# Reading an Interface One Mutation at a Time: A Helical Minibinder and a Mite SCP Domain

The target is the SCP domain-containing protein of the mite *Leptotrombidium deliense*, and the binder is a 94-residue minibinder.

Target sequence: MKINQTVCEHAVKRVTELSEKCLFDHSGNKGSGYGENLAAGPTECEANVKLWTDEKPLYNSSNTEWQAEAGHYTQVVWKDSLDLCCAQASHCKYKTVTLCSYYPHGNVIGKFNDNV

Starting binder sequence: RLNIKSERKRRELVRAAVESVRIVRRLRRPGLSREERLRLGDELEEVERDIYDVIFDHADAEQIHRFISRAILIARRGEEPEEEARRFALSELQ

Here is the predicted structure of the unmutated complex.
Amino acid sequence: MKINQTVCEHAVKRVTELSEKCLFDHSGNKGSGYGENLAAGPTECEANVKLWTDEKPLYNSSNTEWQAEAGHYTQVVWKDSLDLCCAQASHCKYKTVTLCSYYPHGNVIGKFNDNV
Amino acid sequence: RLNIKSERKRRELVRAAVESVRIVRRLRRPGLSREERLRLGDELEEVERDIYDVIFDHADAEQIHRFISRAILIARRGEEPEEEARRFALSELQ
Repeated sequence: MKINQTVCEHAVKRVTELSEKCLFDHSGNKGSGYGENLAAGPTECEANVKLWTDEKPLYNSSNTEWQAEAGHYTQVVWKDSLDLCCAQASHCKYKTVTLCSYYPHGNVIGKFNDNV
Repeated sequence: RLNIKSERKRRELVRAAVESVRIVRRLRRPGLSREERLRLGDELEEVERDIYDVIFDHADAEQIHRFISRAILIARRGEEPEEEARRFALSELQ
């Protein structure tokens, strides 16, 4: 995966919206074509990625369906997601929120075995 | 350890941990429809936000993420996962 400026613009737009509206969910990302991971607390993007990849033990490779409990990990490692960018903003509740956008989005039902 | 003094928040954290386990167990059942998987995934995200809302002022992000991930991991083990989740949440509140 590589950093892409168009993806960065999406990530900044999304995290700014979360900050300004005091939100912490994926509702504003639905239908965008981007995958999305959210976390609160760590200020370094690498630390947030590690928290998401630490979900790896939760993933069952024998299951080809959506596994919400490991969804951050599967998006991080999704082979068909070629581009990513992460952005951060202050937040009304959670101090610092980190949002990473991935393009094309991962976690496509039926494609986990090919991508994870 | 989480230093949460509010009894209401302490009970909510235990409830949310157990509920996340219940949701993950339902997600792991065979024969779920696509619609049911999506709905349960949305419910799991909501419970995760409930956990964030309770513990954010009392924990850093690493502690929060570790708490959520541990509750989900307990659900995979399969023996007495609801009671294990309750004990785990209570131990974090000591």

Every pose described here, and every rise, fall or standstill in binding, is a computed prediction and not a measurement.

## Asp42→Glu

The starting design is the first current lead. The model cannot place it reliably on the target, so there are no trustworthy contacts to list for the old residue. Position 42 is in the binder's second helix. Glutamate keeps the negative charge of aspartate and adds one carbon of reach.

Per the model, Asp42→Glu probably leaves recognition of the target intact. In the new pose, Glu42 only grazes the target's Lys30. The charges are opposite, but so slight a contact would not be expected to count for much. The starting design remains the current lead.

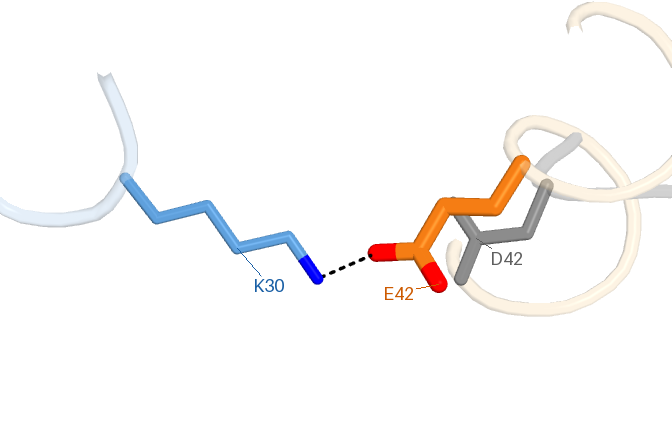
Asp42→Glu beside the target's Lys30, with the old side chain in gray, the new one in orange and the target in blue. Throughout, dashed lines are the polar contacts of just the one model drawn; the description keeps to bonds found in a majority of the models.

## Ile72→Thr

Position 72 is in the binder's third helix. The lead is still the unreliably placed starting design, so what Ile72 touches is unknown. Threonine is smaller than isoleucine and carries a hydroxyl group, yet it keeps a methyl group that can sit against a nonpolar neighbor.

After Ile72→Thr, the predicted affinity for the target is higher. The complex now has a usable pose, in which Thr72 rests against Leu58 on a target helix. With no dependable view of Ile72, the contacts cannot say why threonine does better. This design becomes the current lead.

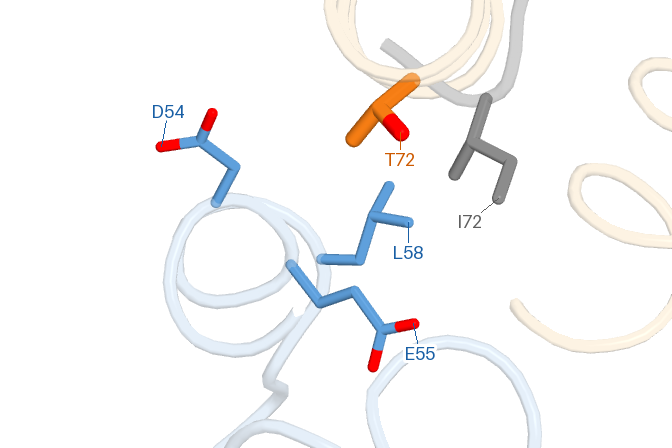
Ile72→Thr near the target's Asp54, Glu55 and Leu58, with the old binder laid onto the new pose.

## Leu27→Arg + Tyr52→Thr

In the current lead, Leu27 on the binder's first helix lies against the target's Glu69. Tyr52 on the second helix sits among Phe24, Ala40 and Tyr94 of the target. The two mutations replace a nonpolar side chain with a charged one and an aromatic ring with a small polar group.

Mutant: Leu27→Arg + Tyr52→Thr; predicted classification: affinity-reducing. The model no longer places the binder dependably, so neither new residue has contacts to read. Threonine cannot supply the broad aromatic surface of Tyr52, which may be part of the cause, but the two changes are not separated. The current lead stays.

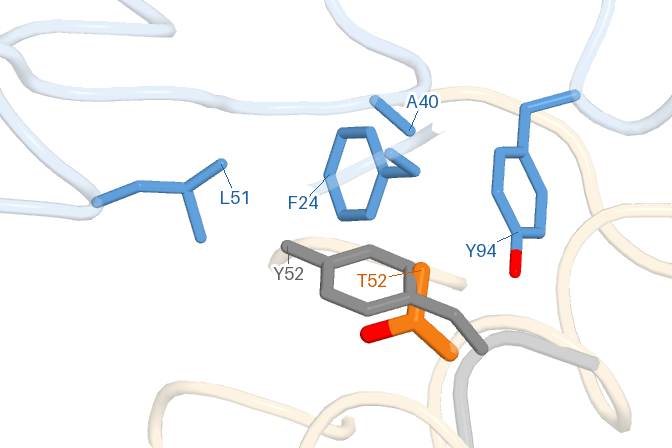
Tyr52→Thr near the target's Phe24, Ala40, Leu51 and Tyr94, with the variant laid onto the earlier design's pose.

## Glu48→Arg + Arg76→Gln + Gly78→Ser

Glu48, on the second helix, sits close to the target's Glu55, an unfavorable pairing of like charges. Arg76, on the third helix, lies against Pro57 and Leu58 of the target. Gly78, in a loop, has no lasting contact.

Per the model, Glu48→Arg + Arg76→Gln + Gly78→Ser probably leaves recognition of the target intact. The binder shifts on the surface. Arg48 now rests against the target's Glu69, the Gln76 side chain hydrogen-bonds to the backbone of Leu58, and Ser78 still touches nothing steadily. Elsewhere, Arg37 gains a salt bridge with Glu65, Leu44 meets Ala68, and Thr72 meets Glu69. In exchange, Val24 loses Leu58, Leu27 loses Glu69, and Arg28 loses a hydrogen bond to the backbone of Leu58. Gains and losses may roughly cancel. The current lead stays.

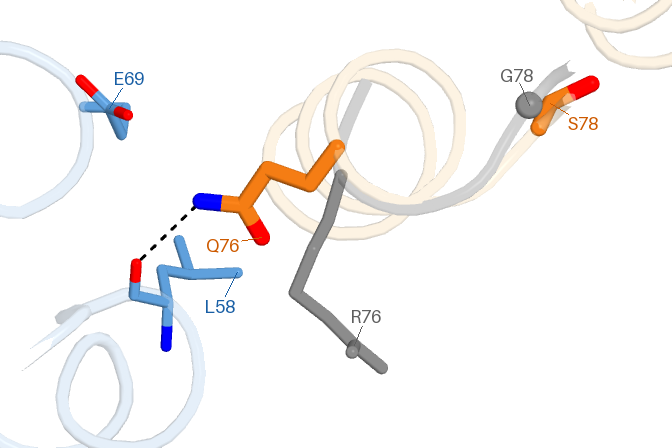
Arg76→Gln and Gly78→Ser near the target's Leu58 and Glu69, with the old binder laid onto the new pose.

## Arg34→Gln + Arg37→Tyr + Arg76→Phe

Back in the current lead, Arg34 on the second helix forms a salt bridge with the target's Glu65 and also lies against Ile109. Arg37, on the same helix, sits against Glu65 too. Arg76 covers Pro57 and Leu58. All three mutations remove a positive charge.

After Arg34→Gln + Arg37→Tyr + Arg76→Phe, the predicted affinity for the target is much lower. No dependable pose remains, so the new side chains cannot be assigned contacts. A likely contributor is the loss of positive charge facing Glu65, though the trio does not show which mutation matters most. The current lead stays.

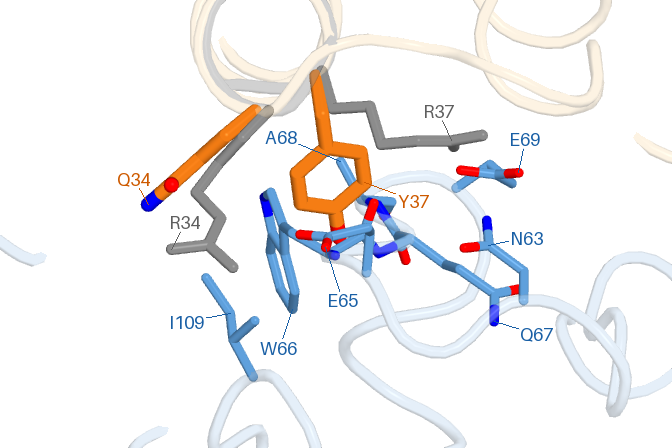
Arg37→Tyr and Arg34→Gln near the target's Asn63, Glu65, Trp66, Gln67, Ala68, Glu69 and Ile109, with the variant laid onto the earlier design's pose.

## Glu48→His + Arg76→Met

The same two positions return with different replacements. Glu48 still faces the like charge of the target's Glu55, and Arg76 still lies against Pro57 and Leu58. Histidine removes the negative charge at 48, while methionine offers a flexible, nonpolar chain at 76.

Mutant: Glu48→His + Arg76→Met; predicted classification: affinity-reducing. The model again loses a dependable pose, and without one the contacts do not explain the drop. Relieving the like-charge clash is evidently not enough in this pair. The current lead stays.

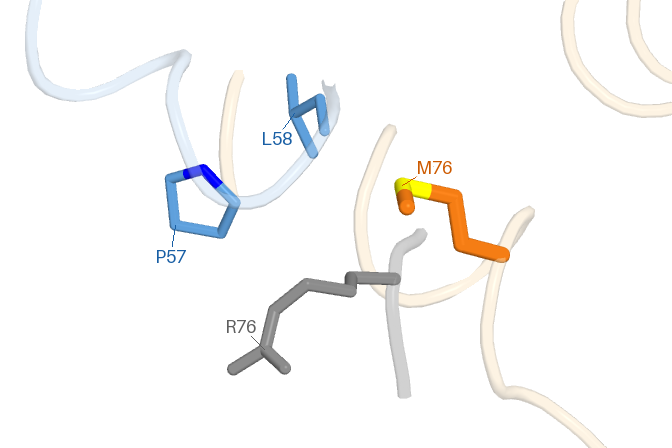
Arg76→Met near the target's Pro57 and Leu58.

## Leu27→Lys + Leu38→Tyr

Leu27 lies against the target's Glu69, and Leu38, on the second helix, against Trp66. Lysine brings a positive charge toward Glu69. Tyrosine brings a ring, with a hydroxyl group, toward Trp66.

Per the model, Leu27→Lys + Leu38→Tyr probably impairs recognition of the target, and severely. There is no dependable pose to inspect. On paper a lysine could suit Glu69, so opposite charge alone is a poor guide here, and the pair does not reveal which mutation does the harm. The current lead stays.

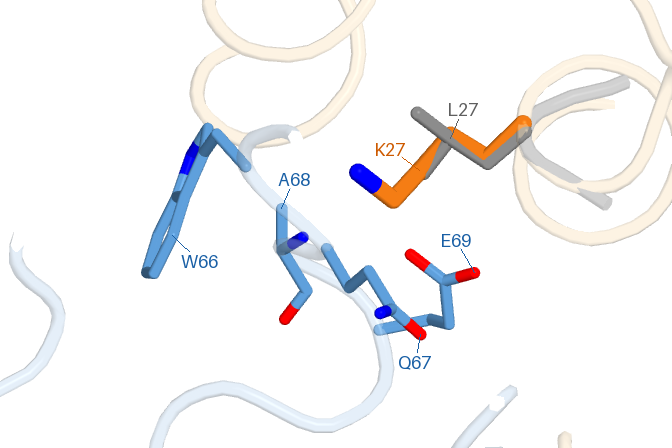
Leu27→Lys near the target's Trp66, Gln67, Ala68 and Glu69, with the variant laid onto the earlier design's pose.

## Asp42→Glu, Revisited

This mutation now appears in the lead that carries Thr72. In that pose, Asp42 has no lasting contact with the target.

After Asp42→Glu, the predicted affinity for the target is the same. Glu42 also finds no steady partner. A conservative swap at a site that does not touch the target would be expected to change little. The current lead stays.

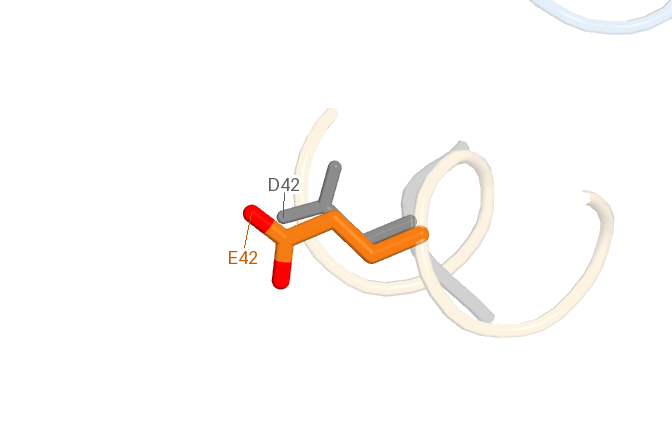
Asp42→Glu, with no target residue close enough to be drawn.

## Asp53→Ala + His65→Arg

Asp53, on the second helix, makes a salt bridge with the target's Lys93 and a hydrogen bond to Tyr94. His65, on the third helix, lies against Lys50 and Leu51 and hydrogen-bonds to Asp54. Alanine has neither charge nor hydrogen-bonding ability in its side chain, whereas arginine is longer and positively charged.

Mutant: Asp53→Ala + His65→Arg; predicted classification: strongly affinity-reducing. The dependable pose is gone. Alanine cannot replace the salt bridge to Lys93, which probably contributes, but the share belonging to each mutation is unknown. The current lead stays.

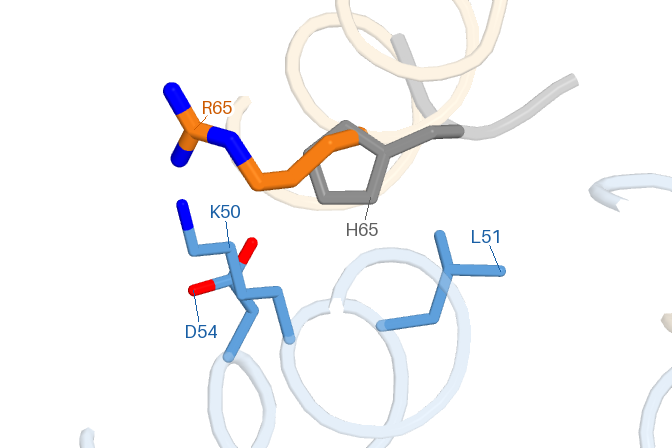
His65→Arg near the target's Lys50, Leu51 and Asp54.

## Glu48→Arg + Phe56→Ile + Arg76→Gln

Glu48 still faces the target's Glu55, and Arg76 still covers Pro57 and Leu58. Phe56, near the end of the second helix, lies against Ala40, Gly41, Tyr94 and Lys95 of the target. Isoleucine is nonpolar like phenylalanine, but smaller and not aromatic.

Per the model, Glu48→Arg + Phe56→Ile + Arg76→Gln probably enhances recognition of the target, by a large margin. Arg48 now forms a salt bridge with Glu55, replacing repulsion with attraction, a plausible part of the gain. Ile56 keeps Tyr94 and Lys95, and its backbone hydrogen-bonds to Lys95. Gln76 stays against Pro57 and Leu58 while its side chain hydrogen-bonds to the backbone of Pro57.

Nearby, the Arg49 side chain gains a hydrogen bond to the backbone of Phe24, and Ser69 meets Asp54. His65 trades Lys50 and its hydrogen bond to Asp54 for contact with Ala47. Arg48 and Gln76 brought no clear change when combined with Ser78, so the benefit cannot be pinned on any one mutation. This design becomes the current lead.

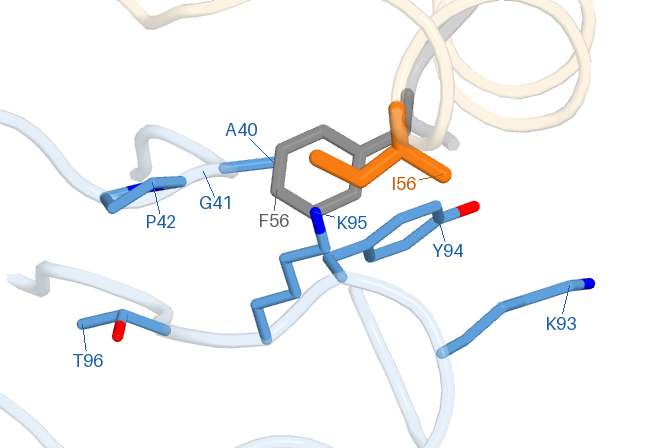
Phe56→Ile near the target's Ala40, Gly41, Pro42, Lys93, Tyr94, Lys95 and Thr96.

## Arg28→Met + Arg49→Lys

Arg28, on the first helix, lies against the target's Leu58 and Glu69, and its side chain hydrogen-bonds to the backbone of Leu58. Arg49 lies against Phe24 and hydrogen-bonds to its backbone. Methionine removes the charge at 28; lysine keeps the charge at 49 but changes the group that carries it.

After Arg28→Met + Arg49→Lys, the predicted affinity for the target is much lower. The pose is no longer dependable. Methionine cannot offer a positive charge to Glu69, one possible reason, but the effects of the two mutations are not separated. The current lead stays.

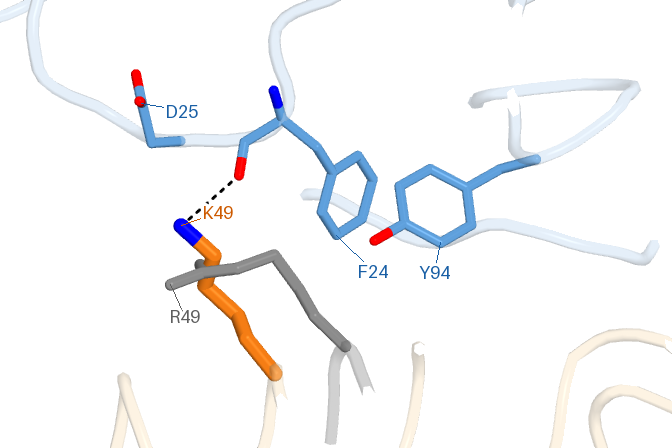
Arg49→Lys near the target's Phe24, Asp25 and Tyr94.

## Leu38→Phe

In the current lead, Leu38 makes only marginal contact with the target's Trp66, which lies in a loop. Phenylalanine is larger, aromatic and still fully nonpolar.

Mutant: Leu38→Phe; predicted classification: affinity-enhancing. Phe38 now sits firmly against both Trp66 and Ile109. The larger nonpolar ring probably covers more of this greasy patch. Because the mutation stands alone, the predicted gain belongs to it. This design becomes the current lead.

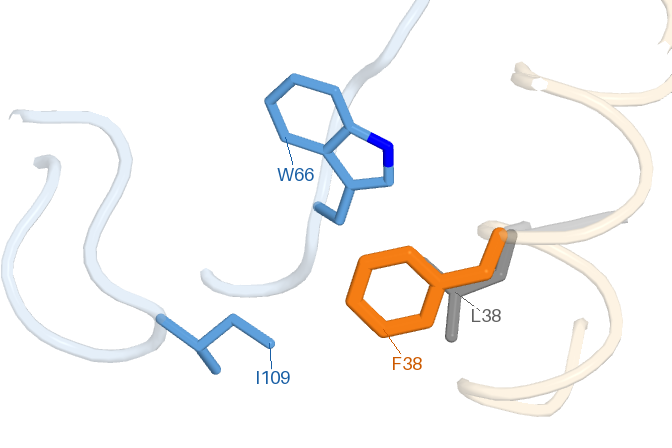
Leu38→Phe near the target's Trp66 and Ile109.

## Leu44→Tyr + Ser69→Ile

Leu44, on the second helix, touches the target's Glu69. Ser69, on the third, hydrogen-bonds to Asp54 and lies against it. The mutations add a larger aromatic group at 44 and a purely nonpolar one at 69.

Per the model, Leu44→Tyr + Ser69→Ile probably impairs recognition of the target, and badly. Tyr44 reaches Ala68 as well as Glu69, and Ile69 touches Asp54 and Leu58. Thr72 gains Glu69, and the Gln76 side chain hydrogen-bonds to the backbone of Leu58. Meanwhile Val24 loses Leu58, Leu27 loses Glu69, and Arg28 loses its hydrogen bond to the backbone of Leu58. Isoleucine's side chain cannot hydrogen-bond to Asp54, which may matter, although the mutations are joined. The current lead stays.

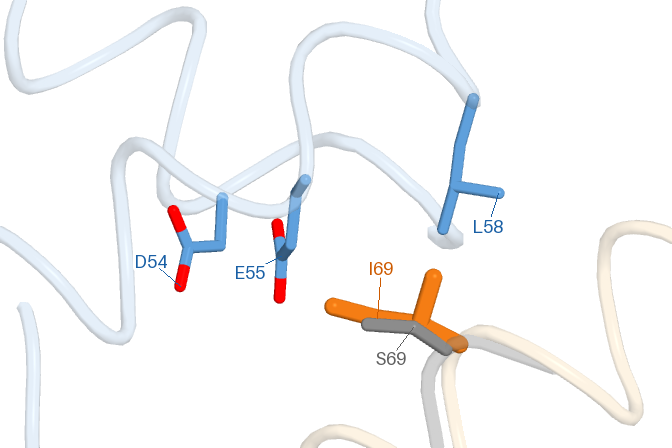
Ser69→Ile near the target's Asp54, Glu55 and Leu58, with the old binder laid onto the new pose.

## Asp60→Pro + Leu73→Arg

Asp60, in the loop before the third helix, has no steady contact. Leu73, on that helix, lies against the target's Pro57 and Leu58. Proline is more rigid than aspartate, and arginine replaces a nonpolar side chain with a long charged one.

After Asp60→Pro + Leu73→Arg, the predicted affinity for the target is higher. Neither new residue makes a steady contact. Instead, Ala61 meets Gly41, Glu62 meets Thr43, and the His65 side chain hydrogen-bonds to the backbone of Ala40. Against this, Arg28 loses its hydrogen bond to the backbone of Leu58, Leu44 loses Glu69, and Tyr52 loses Phe24. The contacts do not clearly explain the improvement, nor say which mutation drives it. This design becomes the current lead.

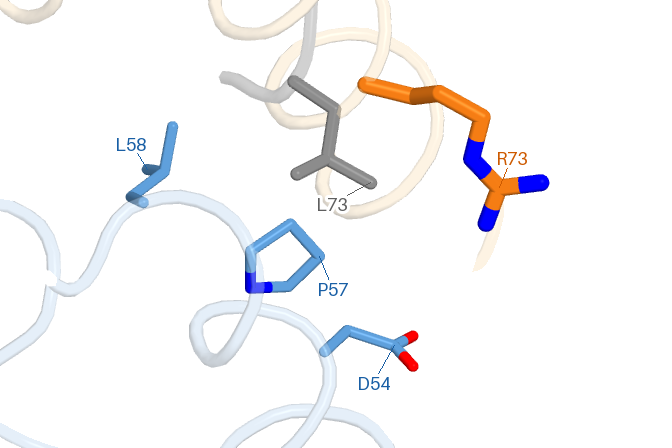
Leu73→Arg near the target's Asp54, Pro57 and Leu58.

## Val24→Phe + Leu27→Tyr + His65→Tyr

Val24, on the first helix, lies against the target's Leu58 and Glu69, and Leu27 against Glu69. His65 now touches Thr43 and Leu51 and hydrogen-bonds to the backbone of Ala40. Each mutation installs a bulkier aromatic side chain.

Mutant: Val24→Phe + Leu27→Tyr + His65→Tyr; predicted classification: strongly affinity-reducing. The dependable pose disappears. Three larger side chains may not fit where smaller ones did, but no single position can be blamed. The current lead stays.

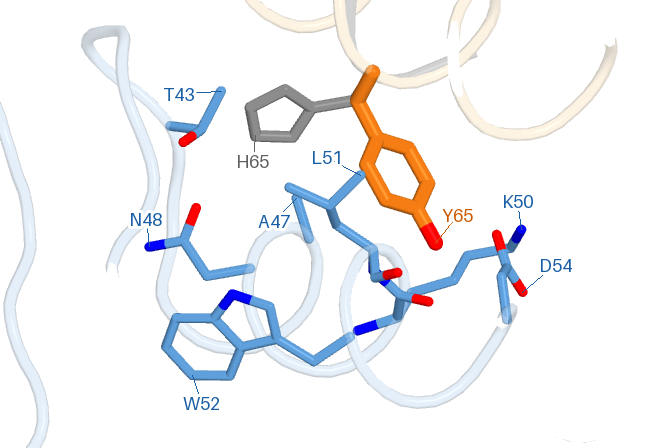
His65→Tyr near the target's Thr43, Ala47, Asn48, Lys50, Leu51, Trp52 and Asp54, with the variant laid onto the earlier design's pose.

## Arg28→Lys + Phe38→His + Asp57→Phe

Arg28 lies against the target's Leu58 and Glu69, Phe38 against Trp66 and Ile109. Asp57, in a loop, has a marginal contact with Lys95. Lysine keeps the charge at 28, histidine is a more polar ring at 38, and phenylalanine removes the negative charge at 57.

Per the model, Arg28→Lys + Phe38→His + Asp57→Phe probably impairs recognition of the target, again by a large margin. Lys28 keeps only faint contact with Leu58 and Glu69, and His38 keeps Trp66 but loses Ile109. Phe57 settles against Lys95, Leu44 against Glu69, and Asp53 against Lys93. The weaker nonpolar cover at 38 may contribute, though the three effects are entangled. The current lead stays.

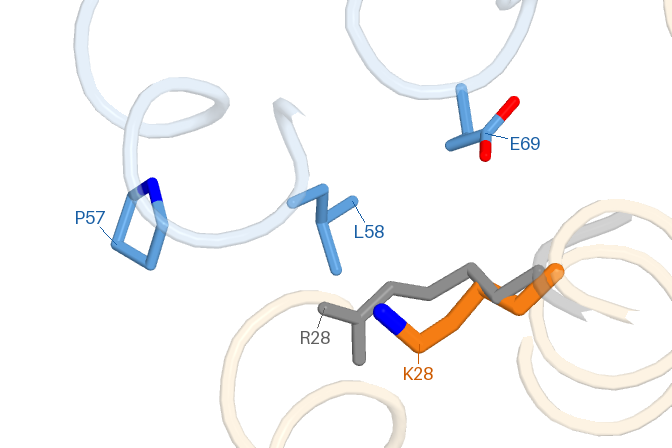
Arg28→Lys near the target's Pro57, Leu58 and Glu69.

## Arg48→Tyr + Tyr52→Leu

Arg48 holds its salt bridge with the target's Glu55, and Tyr52 lies against Ala40 and Tyr94. Tyrosine gives up the charge at 48; leucine gives up the ring at 52.

After Arg48→Tyr + Tyr52→Leu, the predicted affinity for the target is much lower. Tyr48 has no steady partner. Leu52 keeps Ala40 and Tyr94 and even adds Phe24, while Leu44 gains Glu69. Glu62 and His65 both lose Thr43, and Ser69 loses Asp54. The missing salt bridge is a plausible contributor, but the pair leaves its weight unsettled. The current lead stays.

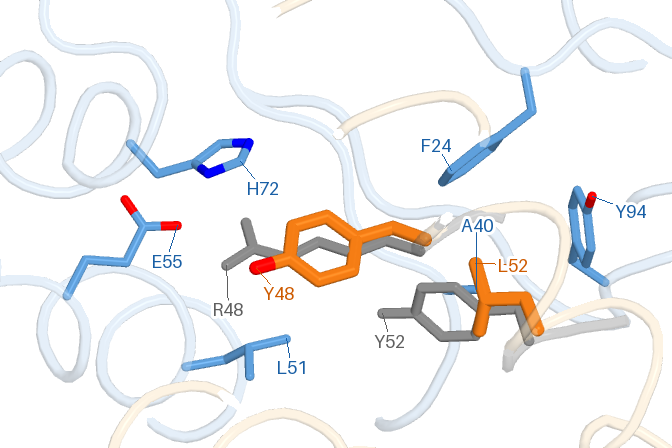
Tyr52→Leu and Arg48→Tyr near the target's Phe24, Ala40, Leu51, Glu55, His72 and Tyr94.

## Arg34→Asn + Tyr52→Leu + Ile55→Leu

Arg34 still pairs with the target's Glu65 and lies against Ile109. Tyr52 touches Ala40 and Tyr94, and Ile55, also on the second helix, has no steady contact. Asparagine is shorter than arginine and uncharged.

Mutant: Arg34→Asn + Tyr52→Leu + Ile55→Leu; predicted classification: strongly affinity-reducing. Asn34 keeps Ile109 but loses the salt bridge. Leu52 again touches Phe24, Ala40 and Tyr94, and Leu55 touches nothing steadily. Leu44 gains Ala68 and Glu69, and Thr72 gains Glu69, while Val24 and Arg28 lose Leu58 and Leu27 loses Glu69. Losing the charge pair with Glu65 probably hurts, but the mutations are not tested apart. The current lead stays.

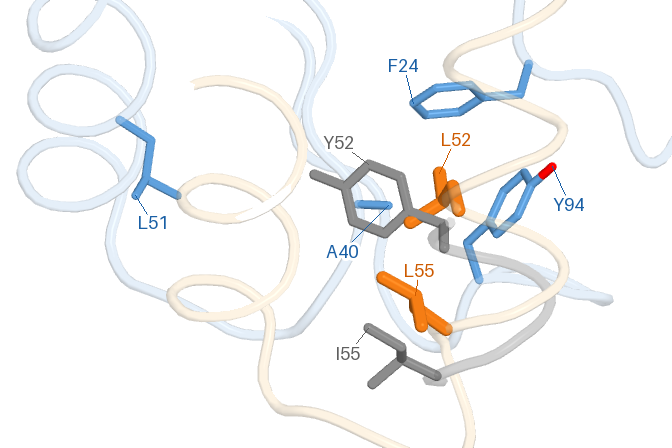
Tyr52→Leu and Ile55→Leu near the target's Phe24, Ala40, Leu51 and Tyr94.

## The Best Design

The best design overall is the one completed by Asp60→Pro + Leu73→Arg. It also carries Ile72→Thr, Glu48→Arg, Phe56→Ile, Arg76→Gln and Leu38→Phe. Its predicted binding is far better than that of the starting design, and its modelled pose is now dependable.

Final binder sequence: RLNIKSERKRRELVRAAVESVRIVRRLRRPGLSREERFRLGDELEEVRRDIYDVIIDHAPAEQIHRFISRATRIAQRGEEPEEEARRFALSELQ

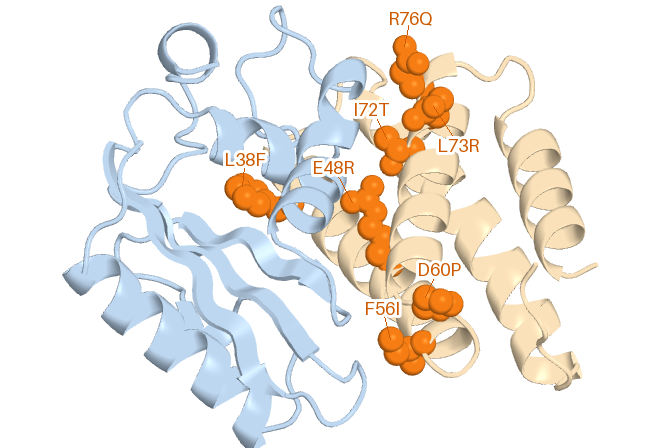
The whole final complex, with the target in pale blue, the binder in pale orange and the side chains that differ from the start as orange spheres.

## What This Target Wants from a Binder

The predictions favor positive charge where the target is acidic. Arg34 answers Glu65, with Arg37 beside it, and Arg48 answers Glu55. Neutral replacements at these positions appear only in designs that fall, though always in company. Charge is not a universal remedy: lysine or arginine at 27, near Glu69, also appears only in falling designs, so leucine is the safer choice there. Arg28 and Arg49 seem to need arginine itself, since designs with lysine at either position fare much worse, again with other mutations present.

Asp53 supplies the opposite charge, facing Lys93 and Tyr94, and is best left alone.

The clearest single lesson is at position 38, where a nonpolar aromatic side chain suits Trp66 and Ile109. Phenylalanine improves on leucine by itself, while tyrosine and histidine occur only in groups that fail. At 52, tyrosine is favored beside Ala40 and Tyr94. Leucine touches the same residues and more, yet both designs containing it fall, a reminder that counting neighbors does not predict binding.

On the third helix, modest side chains that can hydrogen-bond do well: His65 near Ala40, Thr43 and Leu51, Ser69 at Asp54, Thr72 at Leu58, and Gln76 along Pro57 and Leu58. Of these, only threonine at 72 is backed by a mutation tested alone. Bulky or purely nonpolar replacements at 65, 69 and 76 appear in losing combinations, as does phenylalanine in place of the compact Val24.

Finally, some positions resist a contact-based story. Position 42 tolerates glutamate without visible effect, and Pro60 and Arg73 arrive with a predicted gain while touching nothing steadily. The sensible course is to keep them, and to test them separately before building a rule on them.